What Makes a Better Binder for RPAP2? Guess Each Edit

The target is the RNA polymerase II subunit B1 CTD phosphatase RPAP2 homolog from Microchiroptera, and the binder is a 63-residue miniprotein.

Target sequence: MAESARLPSTRQKSRDSRASRKAAGTKQTSTLKQEDASKRKAELEEIVRRKIKFERKALHIVEQLLEENITEEFLKECGKFITPAHYSDVVDERSIIKLCGYPLCHNKLGIVPKQKYKISTKTNKVYDITERKCFCSNFCYKASKFFEAQIPKSPVWVREEERHPDFQLLQEGQRYG

Starting binder sequence: QRRRRPRLKLRFARFIISIVRDFSGEFGDEDLAEVIMEIIKEIFKDDDDLKRLFQYVFKEEFQ

The predicted pose of the binder on its target:
């Protein structure tokens, strides 16, 4: 059984540089700095790739939630891997293609206002209609906000270490149940 | 059939830029630049729209 452990550590050919590495103390100090730099670079790459991996997954989910045949089970599964900001993107992108912002709804939207605020002369108040205008009905708006409120705000790249929420979905006509 | 998703591509480009900002100064700038450039090359090799959006966001965020 060879002790090589399947790793030709430096491909013995690097032994030819041995002539420049005779002073163990000095060369080890330089070698340790080089190994520290390589370790930090590997750590950085792992962190960055992990963040990108999960963000790409989250954005892929946003794309999937623009479809018309979203099941309750699929929506709940998606909630595990997105943030509220990603869900807001789902609502916004659905409104751009004239679908109700709630993923479980099949209704089309009419003309969607571009303004974010509406002034009522009767109540003397300014209303922010940014979110409501993306929905076909008050129920869908309420159901969407109810789902969104359950989505964790933690970064998507740490979710594997967290217990996922047991998502609940609002049912139309659920007043007596 | 053809969904137009420029906002999602822009969000991804801005996410990449936010990584550059978050790690600037914490790791060696050469190492950060090398890691980011490798990953950007992988991401952009098949997505010209994302390349254009990244260039746009980069100019906006670092000018």

The structures and outcomes here are computed, not measured: each variant was judged on a model of the complex and how favorable its interface looked, so real binding remains unknown.

1. If tryptophan in place of Ile39, histidine in place of Glu42 and threonine in place of Ile43 were adopted together, would they be worth keeping for binding? No, predicted binding declines, and the starting design stays as the baseline. All three positions are on the binder's helix 2. Ile39 rests against target Val48, Arg49 and Ile52, but Trp39 keeps only Ile52. Glu42 had a salt bridge with target Arg49, and His42 makes no steady contact. Thr43 also loses the touch on Ile52 that Ile43 had. A likely reason is that helix 2 gives up both greasy contact and a charge pair, though the three edits can't be separated.

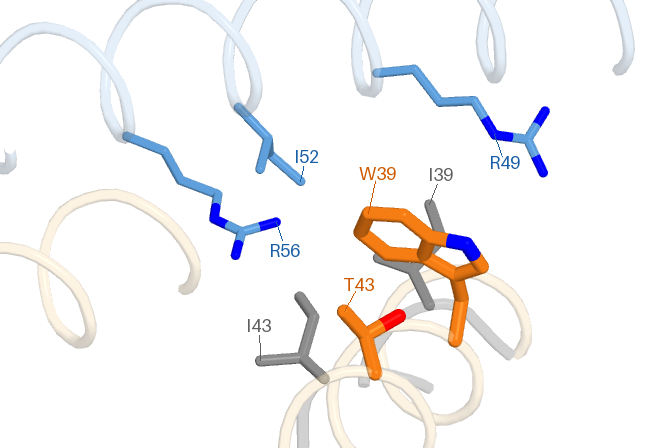
Tryptophan in place of Ile39 and threonine in place of Ile43, with the old side chains in gray, the new ones in orange and target residues Arg49, Ile52 and Arg56 in blue. Here and below, any dashes link polar atoms that lie close in one sampled model; a bond that most other predictions lack is treated as absent in the text.

2. What is the effect on affinity of tryptophan in place of Phe12 and valine in place of Phe15? Predicted affinity decreases, so the baseline stands. Both residues are on helix 1. Trp12 touches the same target residues as Phe12 did: Ile52, Glu55, Arg56 and Leu59. Position 15 changes more. Phe15 lies against Lys51, Ile52, Glu55 and Trp157 of the target, while Val15 keeps only Glu55. The smaller side chain probably covers too little of this patch, although the pose also shifts and binder Arg11 loses its contact with target Asp89.

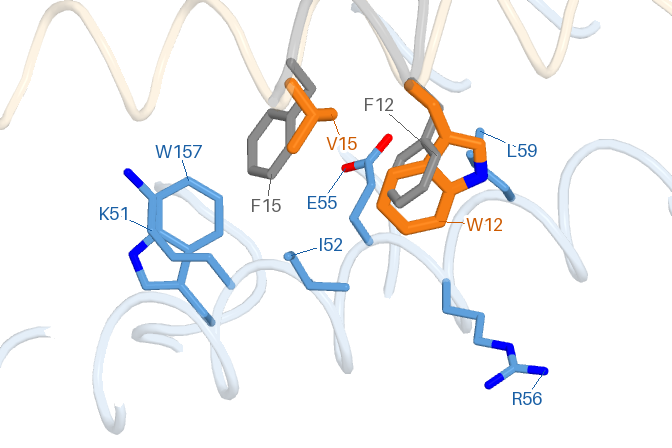
Tryptophan in place of Phe12 and valine in place of Phe15, near target residues Lys51, Ile52, Glu55, Arg56, Leu59 and Trp157.

3. How is binding affected by glutamate in place of Arg3, aspartate in place of Arg5 and methionine in place of Ile39? Negatively, according to the model, and the baseline is unchanged. Arg3 and Arg5 are in the loop that leads into helix 1. Arg3 only grazes target Glu63 and Leu66, while Arg5 sits firmly on Leu66; their acidic replacements hold neither. On helix 2, Met39 keeps Arg49 and Ile52 but loses Val48. Putting negative charge near the target's Glu63 is a plausible cause of the drop, but Met39 could contribute too.

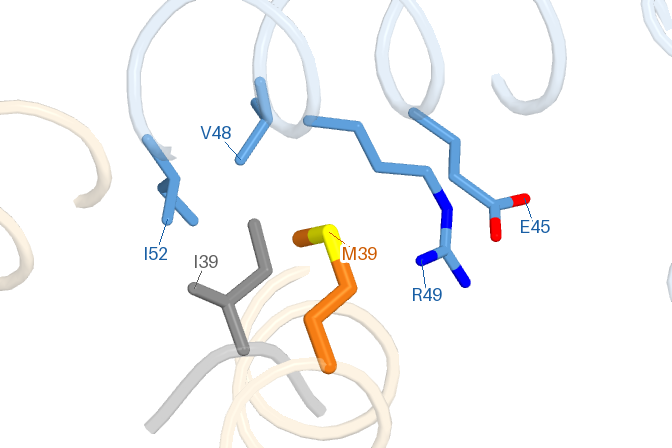
Methionine in place of Ile39, beside target residues Glu45, Val48, Arg49 and Ile52.

4. If tyrosine in place of Arg5, valine in place of Leu8 and phenylalanine in place of Arg11 were adopted, would binding gain from them? No, it is predicted to weaken, and the baseline holds. Tyr5 looks good on its own terms: it stays on target Leu66, adds Glu63 and hydrogen-bonds to Glu67. Val8 trades Val62 and Asp89 for Leu59 and Glu63. Phe11 touches Leu59, Asp89 and Glu93, but it can't make the salt bridge that Arg11 had with Asp89. Losing that positive charge beside an acidic residue may outweigh the added contact.

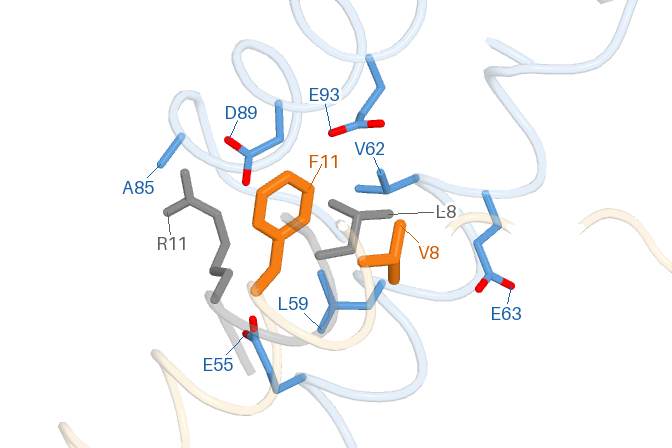
Phenylalanine in place of Arg11 and valine in place of Leu8, near target residues Leu59, Val62, Glu63, Asp89 and Glu93.

5. What do glycine in place of Ile19 and arginine in place of Asp31 do to the binder's affinity for the target? Predicted affinity decreases, and the baseline remains. Ile19, on helix 1, fits against target Val48 and Ile52. Gly19 has no side chain to offer and merely brushes Lys51. Asp31, at the start of helix 2, had only a light touch on Lys41 and Leu44, and Arg31 has none. The missing hydrophobic side chain at position 19 is the likelier problem, but the variant doesn't isolate it.

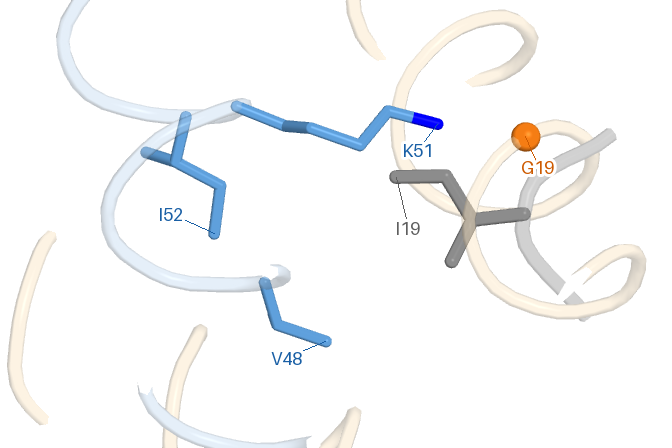
Glycine in place of Ile19, near target residues Val48, Lys51 and Ile52.

6. How is binding affected by phenylalanine in place of Leu8, leucine in place of Phe23 and asparagine in place of Asp31? It isn't, really: the prediction comes out about level, and the baseline is kept. Phe8 reaches much further than Leu8 did, touching target Leu59, Val62, Glu63, Leu66, Asp89 and Glu93. At the other end of helix 1, Phe23 lay on Leu44, Ile47 and Lys51, whereas Leu23 just grazes Val48. Asn31 still has a faint contact with Lys41. Gains at position 8 may be offset by losses at position 23.

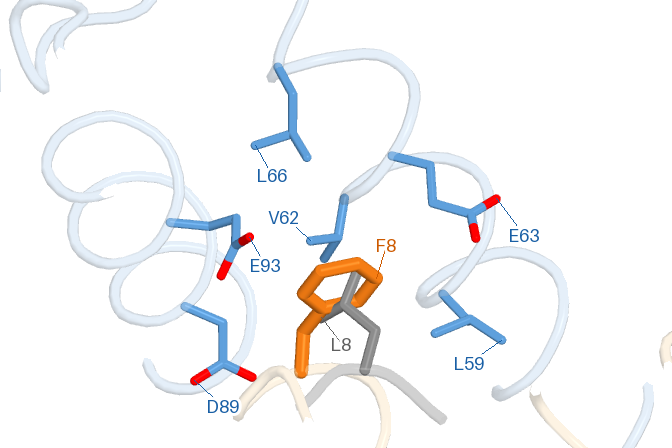
Phenylalanine in place of Leu8, among target residues Leu59, Val62, Glu63, Leu66, Asp89 and Glu93.

7. Would arginine in place of Ile16, phenylalanine in place of Ile39 and phenylalanine in place of Ile43 be worth keeping together? No, predicted binding falls sharply, and the baseline stays put. The model can't place this variant on the target with any confidence, so its new contacts can't be read. In the baseline, all three isoleucines touch target Ile52. Arg16 puts a charge where a greasy side chain met another, which makes it a reasonable suspect, but the two phenylalanines arrived with it and can't be cleared or blamed.

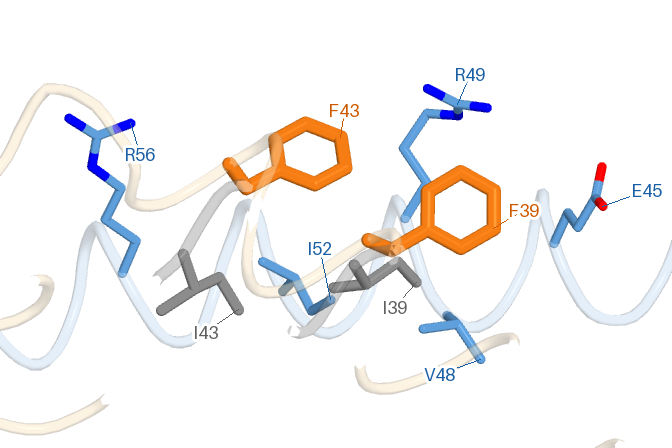
Phenylalanine in place of Ile39 and of Ile43, shown with target residues Glu45, Val48, Arg49, Ile52 and Arg56.

8. What is the effect on affinity of lysine in place of Arg11 and proline in place of Asp48? Predicted affinity increases, and this variant becomes the new baseline. Lys11 does what Arg11 did, resting on target Asp89 and forming a salt bridge with it. Position 48, in helix 3, touches nothing on the target before or after. Ile16 even loses its contact with Ile52. The contacts therefore don't explain the gain; they show only that either basic residue can pair with Asp89.

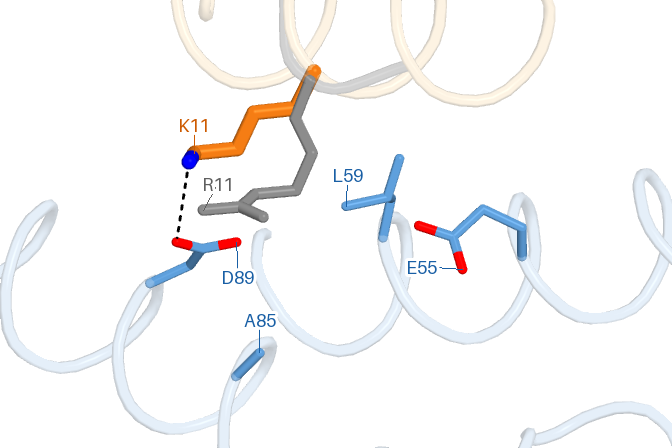
Lysine in place of Arg11, near target residues Glu55, Leu59, Ala85 and Asp89.

9. How is binding affected by leucine in place of Phe12, valine in place of Ile39 and phenylalanine in place of Ile43? Positively, by the model's estimate, and all three edits join the baseline. Leu12 keeps target Glu55, Arg56 and Leu59 but lets go of Ile52. Val39 holds Val48 and Arg49 and picks up Glu45 in place of Ile52. Phe43 goes from touching Arg56 alone to covering Arg49, Ile52 and Arg56. The larger aromatic ring at position 43 may be making up for the trimmed neighbors, though credit belongs to the set.

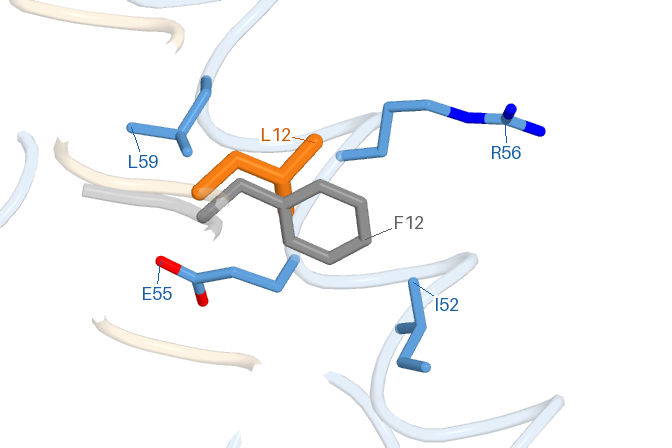
Leucine in place of Phe12, near target residues Ile52, Glu55, Arg56 and Leu59.

10. If leucine in place of Phe23, glutamate in place of Asp29 and proline in place of Glu42 were adopted, would binding benefit? Not especially; it is predicted to barely change, so the baseline carries on. Leu23 has only light contact with target Leu44, Ile47, Val48 and Lys51, where Phe23 pressed on Leu44 and Val48. Position 29, in the loop between helices 1 and 2, touches nothing either way. Pro42 gives up the salt bridge with Arg49. Elsewhere, binder Glu34 gains a salt bridge with Lys41 and Phe27 settles on Leu44 and Ile47, which may balance the account.

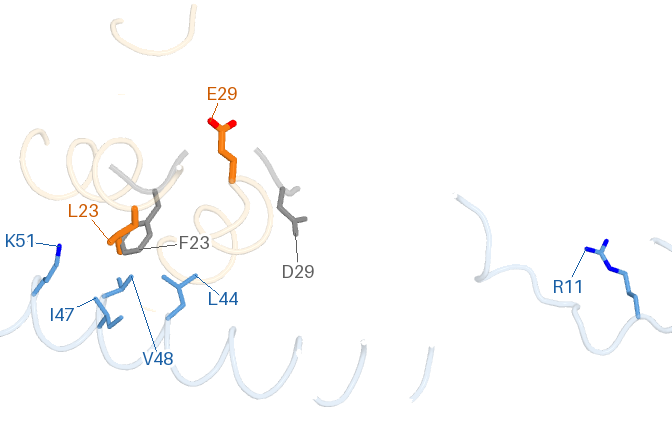
Leucine in place of Phe23 and glutamate in place of Asp29, with target residues Leu44, Ile47, Val48 and Lys51.

11. What happens to affinity with tyrosine in place of Arg7, glutamate in place of Asp22 and alanine in place of Val39? Predicted affinity drops steeply, and the baseline is retained. On paper the variant gains plenty: Tyr7 touches target Leu59, Val62, Glu63, Asp89 and Glu93 and hydrogen-bonds to Asp89, while Glu22 forms a salt bridge with Lys51. But Arg7's salt bridge with Glu93 is gone, and Ala39 swaps Glu45, Val48 and Arg49 for Ile52 alone. Those losses may matter more, but the contacts don't fully account for so large a fall.

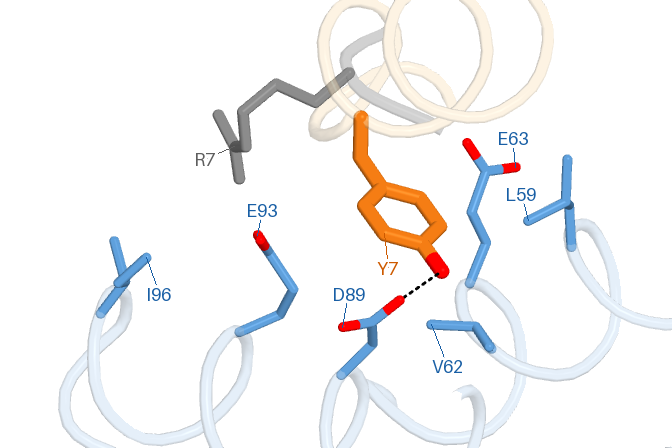
Tyrosine in place of Arg7, near target residues Leu59, Val62, Glu63, Asp89, Glu93 and Ile96.

12. How is binding affected by alanine in place of Phe15 and glutamine in place of Asp22? Negatively, the prediction says, and the baseline is not replaced. Phe15 lies on target Lys51, Glu55 and Trp157; Ala15 keeps just Glu55. Position 22 makes no steady contact with either residue. That points to position 15, where a small side chain probably leaves the patch around Trp157 poorly covered, even though binder Ile19 moves in to touch that tryptophan.

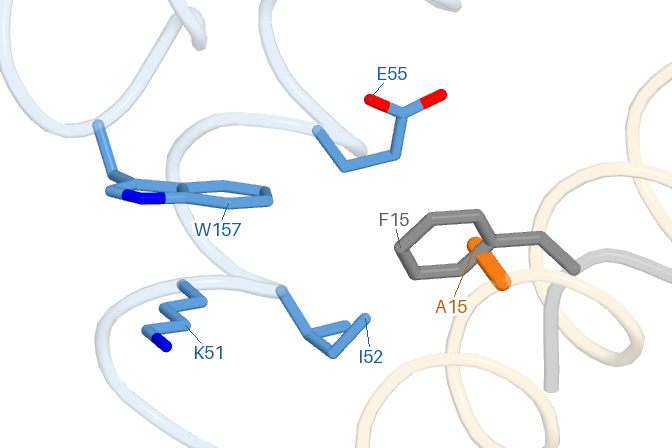
Alanine in place of Phe15, near target residues Lys51, Ile52, Glu55 and Trp157.

13. Would aspartate in place of Glu26 and phenylalanine in place of Leu32 be worth keeping for binding? Not especially; predicted binding hardly moves, and the baseline stays. Residue 26, near the end of helix 1, has no steady contact before or after, and the edit keeps its negative charge. Phe32, on helix 2, stays on target Leu44 and adds Arg40. Binder Ile36 also picks up Leu44. The extra contact seems to buy little, perhaps because Leu32 already served Leu44 well enough.

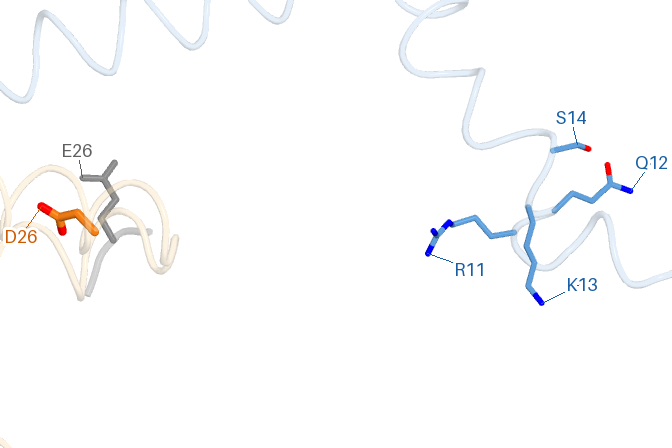
Aspartate in place of Glu26, shown with target residues Arg11, Gln12, Lys13 and Ser14.

14. What is the effect on affinity of leucine in place of Arg4, methionine in place of Ile16 and alanine in place of Val35? Predicted affinity increases, and the variant becomes the baseline. Arg4, in the leading loop, only skimmed target Glu63, whereas Leu4 settles on Leu59 and His60. Met16 keeps the contact with Ile52. Ala35 loses Leu44 but stays on Lys41 and Glu45. Next door, Arg5 now has a salt bridge with Glu63, and its backbone hydrogen-bonds to the same residue. The better-anchored loop is a plausible source of the gain, though no single edit can claim it.

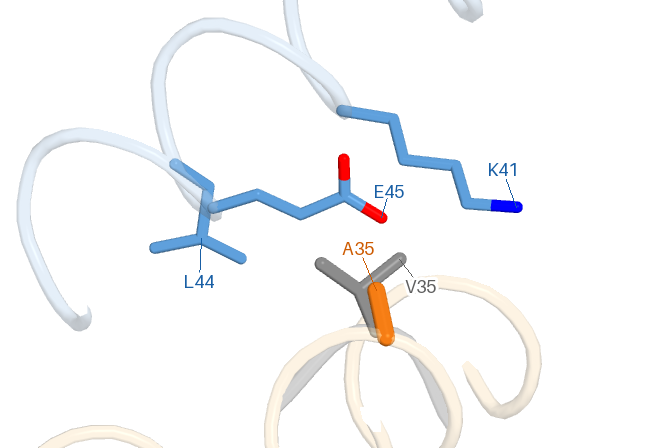
Alanine in place of Val35, near target residues Lys41, Leu44 and Glu45.

15. How is binding affected by leucine in place of Arg5, tyrosine in place of Phe23 and glutamine in place of Phe54? Badly: the model expects a large loss, and the baseline survives. Leu5 keeps the backbone hydrogen bond to target Glu63 but loses the salt bridge with it, along with the contact on Leu66. Tyr23 stays on Leu44 and adds a hydrogen bond to Lys51. Position 54, in helix 3, touches nothing in either version. The lost positive charge opposite Glu63 is the clearest deficit, but the other edits may share in the result.

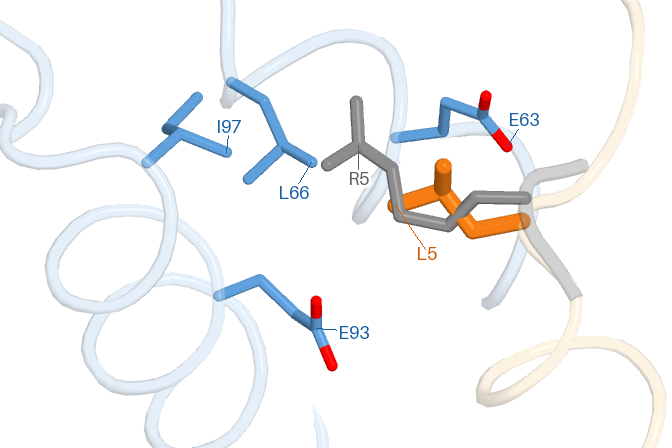
Leucine in place of Arg5, near target residues Glu63, Leu66, Glu93 and Ile97.

16. If histidine in place of Arg7, lysine in place of Phe15 and threonine in place of Gly28 were adopted, would they help? No, predicted binding declines, and the baseline is kept. His7 still touches target Glu93 and hydrogen-bonds to it, but the salt bridge is lost. Lys15 holds Glu55 and Trp157 and drops Lys51 and Ile52. Thr28, in the loop after helix 1, makes no contact, as with Gly28. Placing a positive charge near the target's own Lys51 is a likely handicap, though the change at position 7 may add to it.

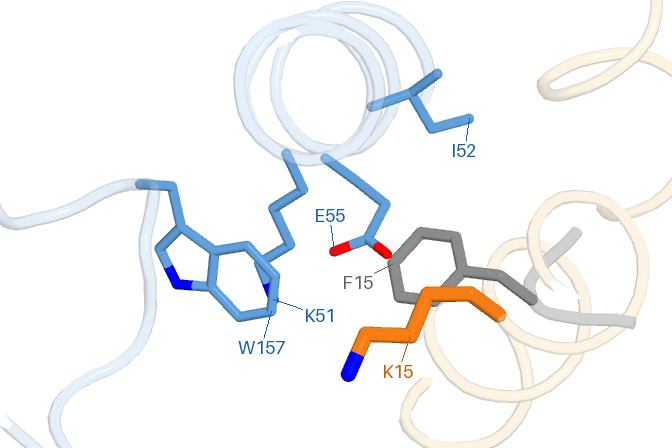
Lysine in place of Phe15, near target residues Lys51, Ile52, Glu55 and Trp157.

The best design overall is the baseline set by the variant with Leu4, Met16 and Ala35, which also carries Lys11, Leu12, Val39, Phe43 and Pro48. It is predicted to bind far better than the starting design.

Final binder sequence: QRRLRPRLKLKLARFMISIVRDFSGEFGDEDLAEAIMEVIKEFFKDDPDLKRLFQYVFKEEFQ

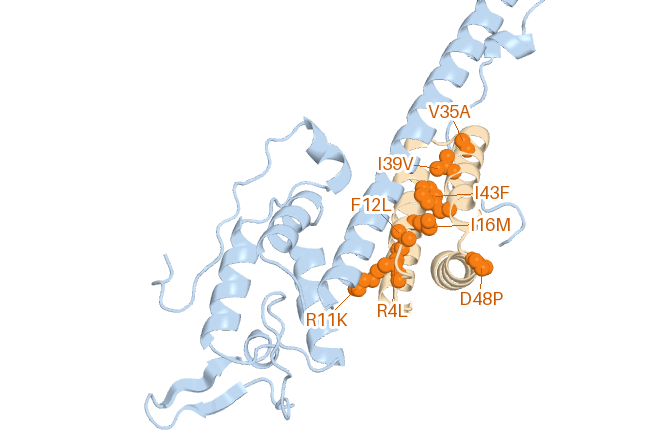
The whole final complex, with the target in pale blue, the binder in pale orange and the side chains that differ from the start as orange spheres.

What does this target want from a binder? The predictions favor basic side chains facing its acidic residues: Arg5 toward Glu63, Arg7 toward Glu93, and lysine or arginine at position 11 toward Asp89. Every variant that removed one of these charges did worse, whether the replacement was acidic, aromatic or greasy, although other edits always came along.

Along the middle of helix 1, the predictions favor hydrophobic side chains. Position 15 wants a large aromatic: valine, alanine and lysine there all came with a decline, and the alanine variant makes the strongest case. Leucine suits position 12, methionine or isoleucine suits position 16, and glycine at 19 is best avoided. Position 23 looks more forgiving, since leucine appeared there twice with little change.

On helix 2, valine at position 39 and phenylalanine at 43 belong to the best design, and alanine is accepted at 35. Tryptophan, methionine, phenylalanine and alanine at 39 all appeared in weaker variants, but never alone. The salt bridge from Glu42 to Arg49 looks useful rather than essential, as one variant without it broke even.

Finally, more contacts do not guarantee a better prediction. Tyr7 and Phe11 both touched more of the target than the residues they replaced, yet their variants fell behind. Here the predictions favor keeping the charge pairs first, then filling the greasy surface between them.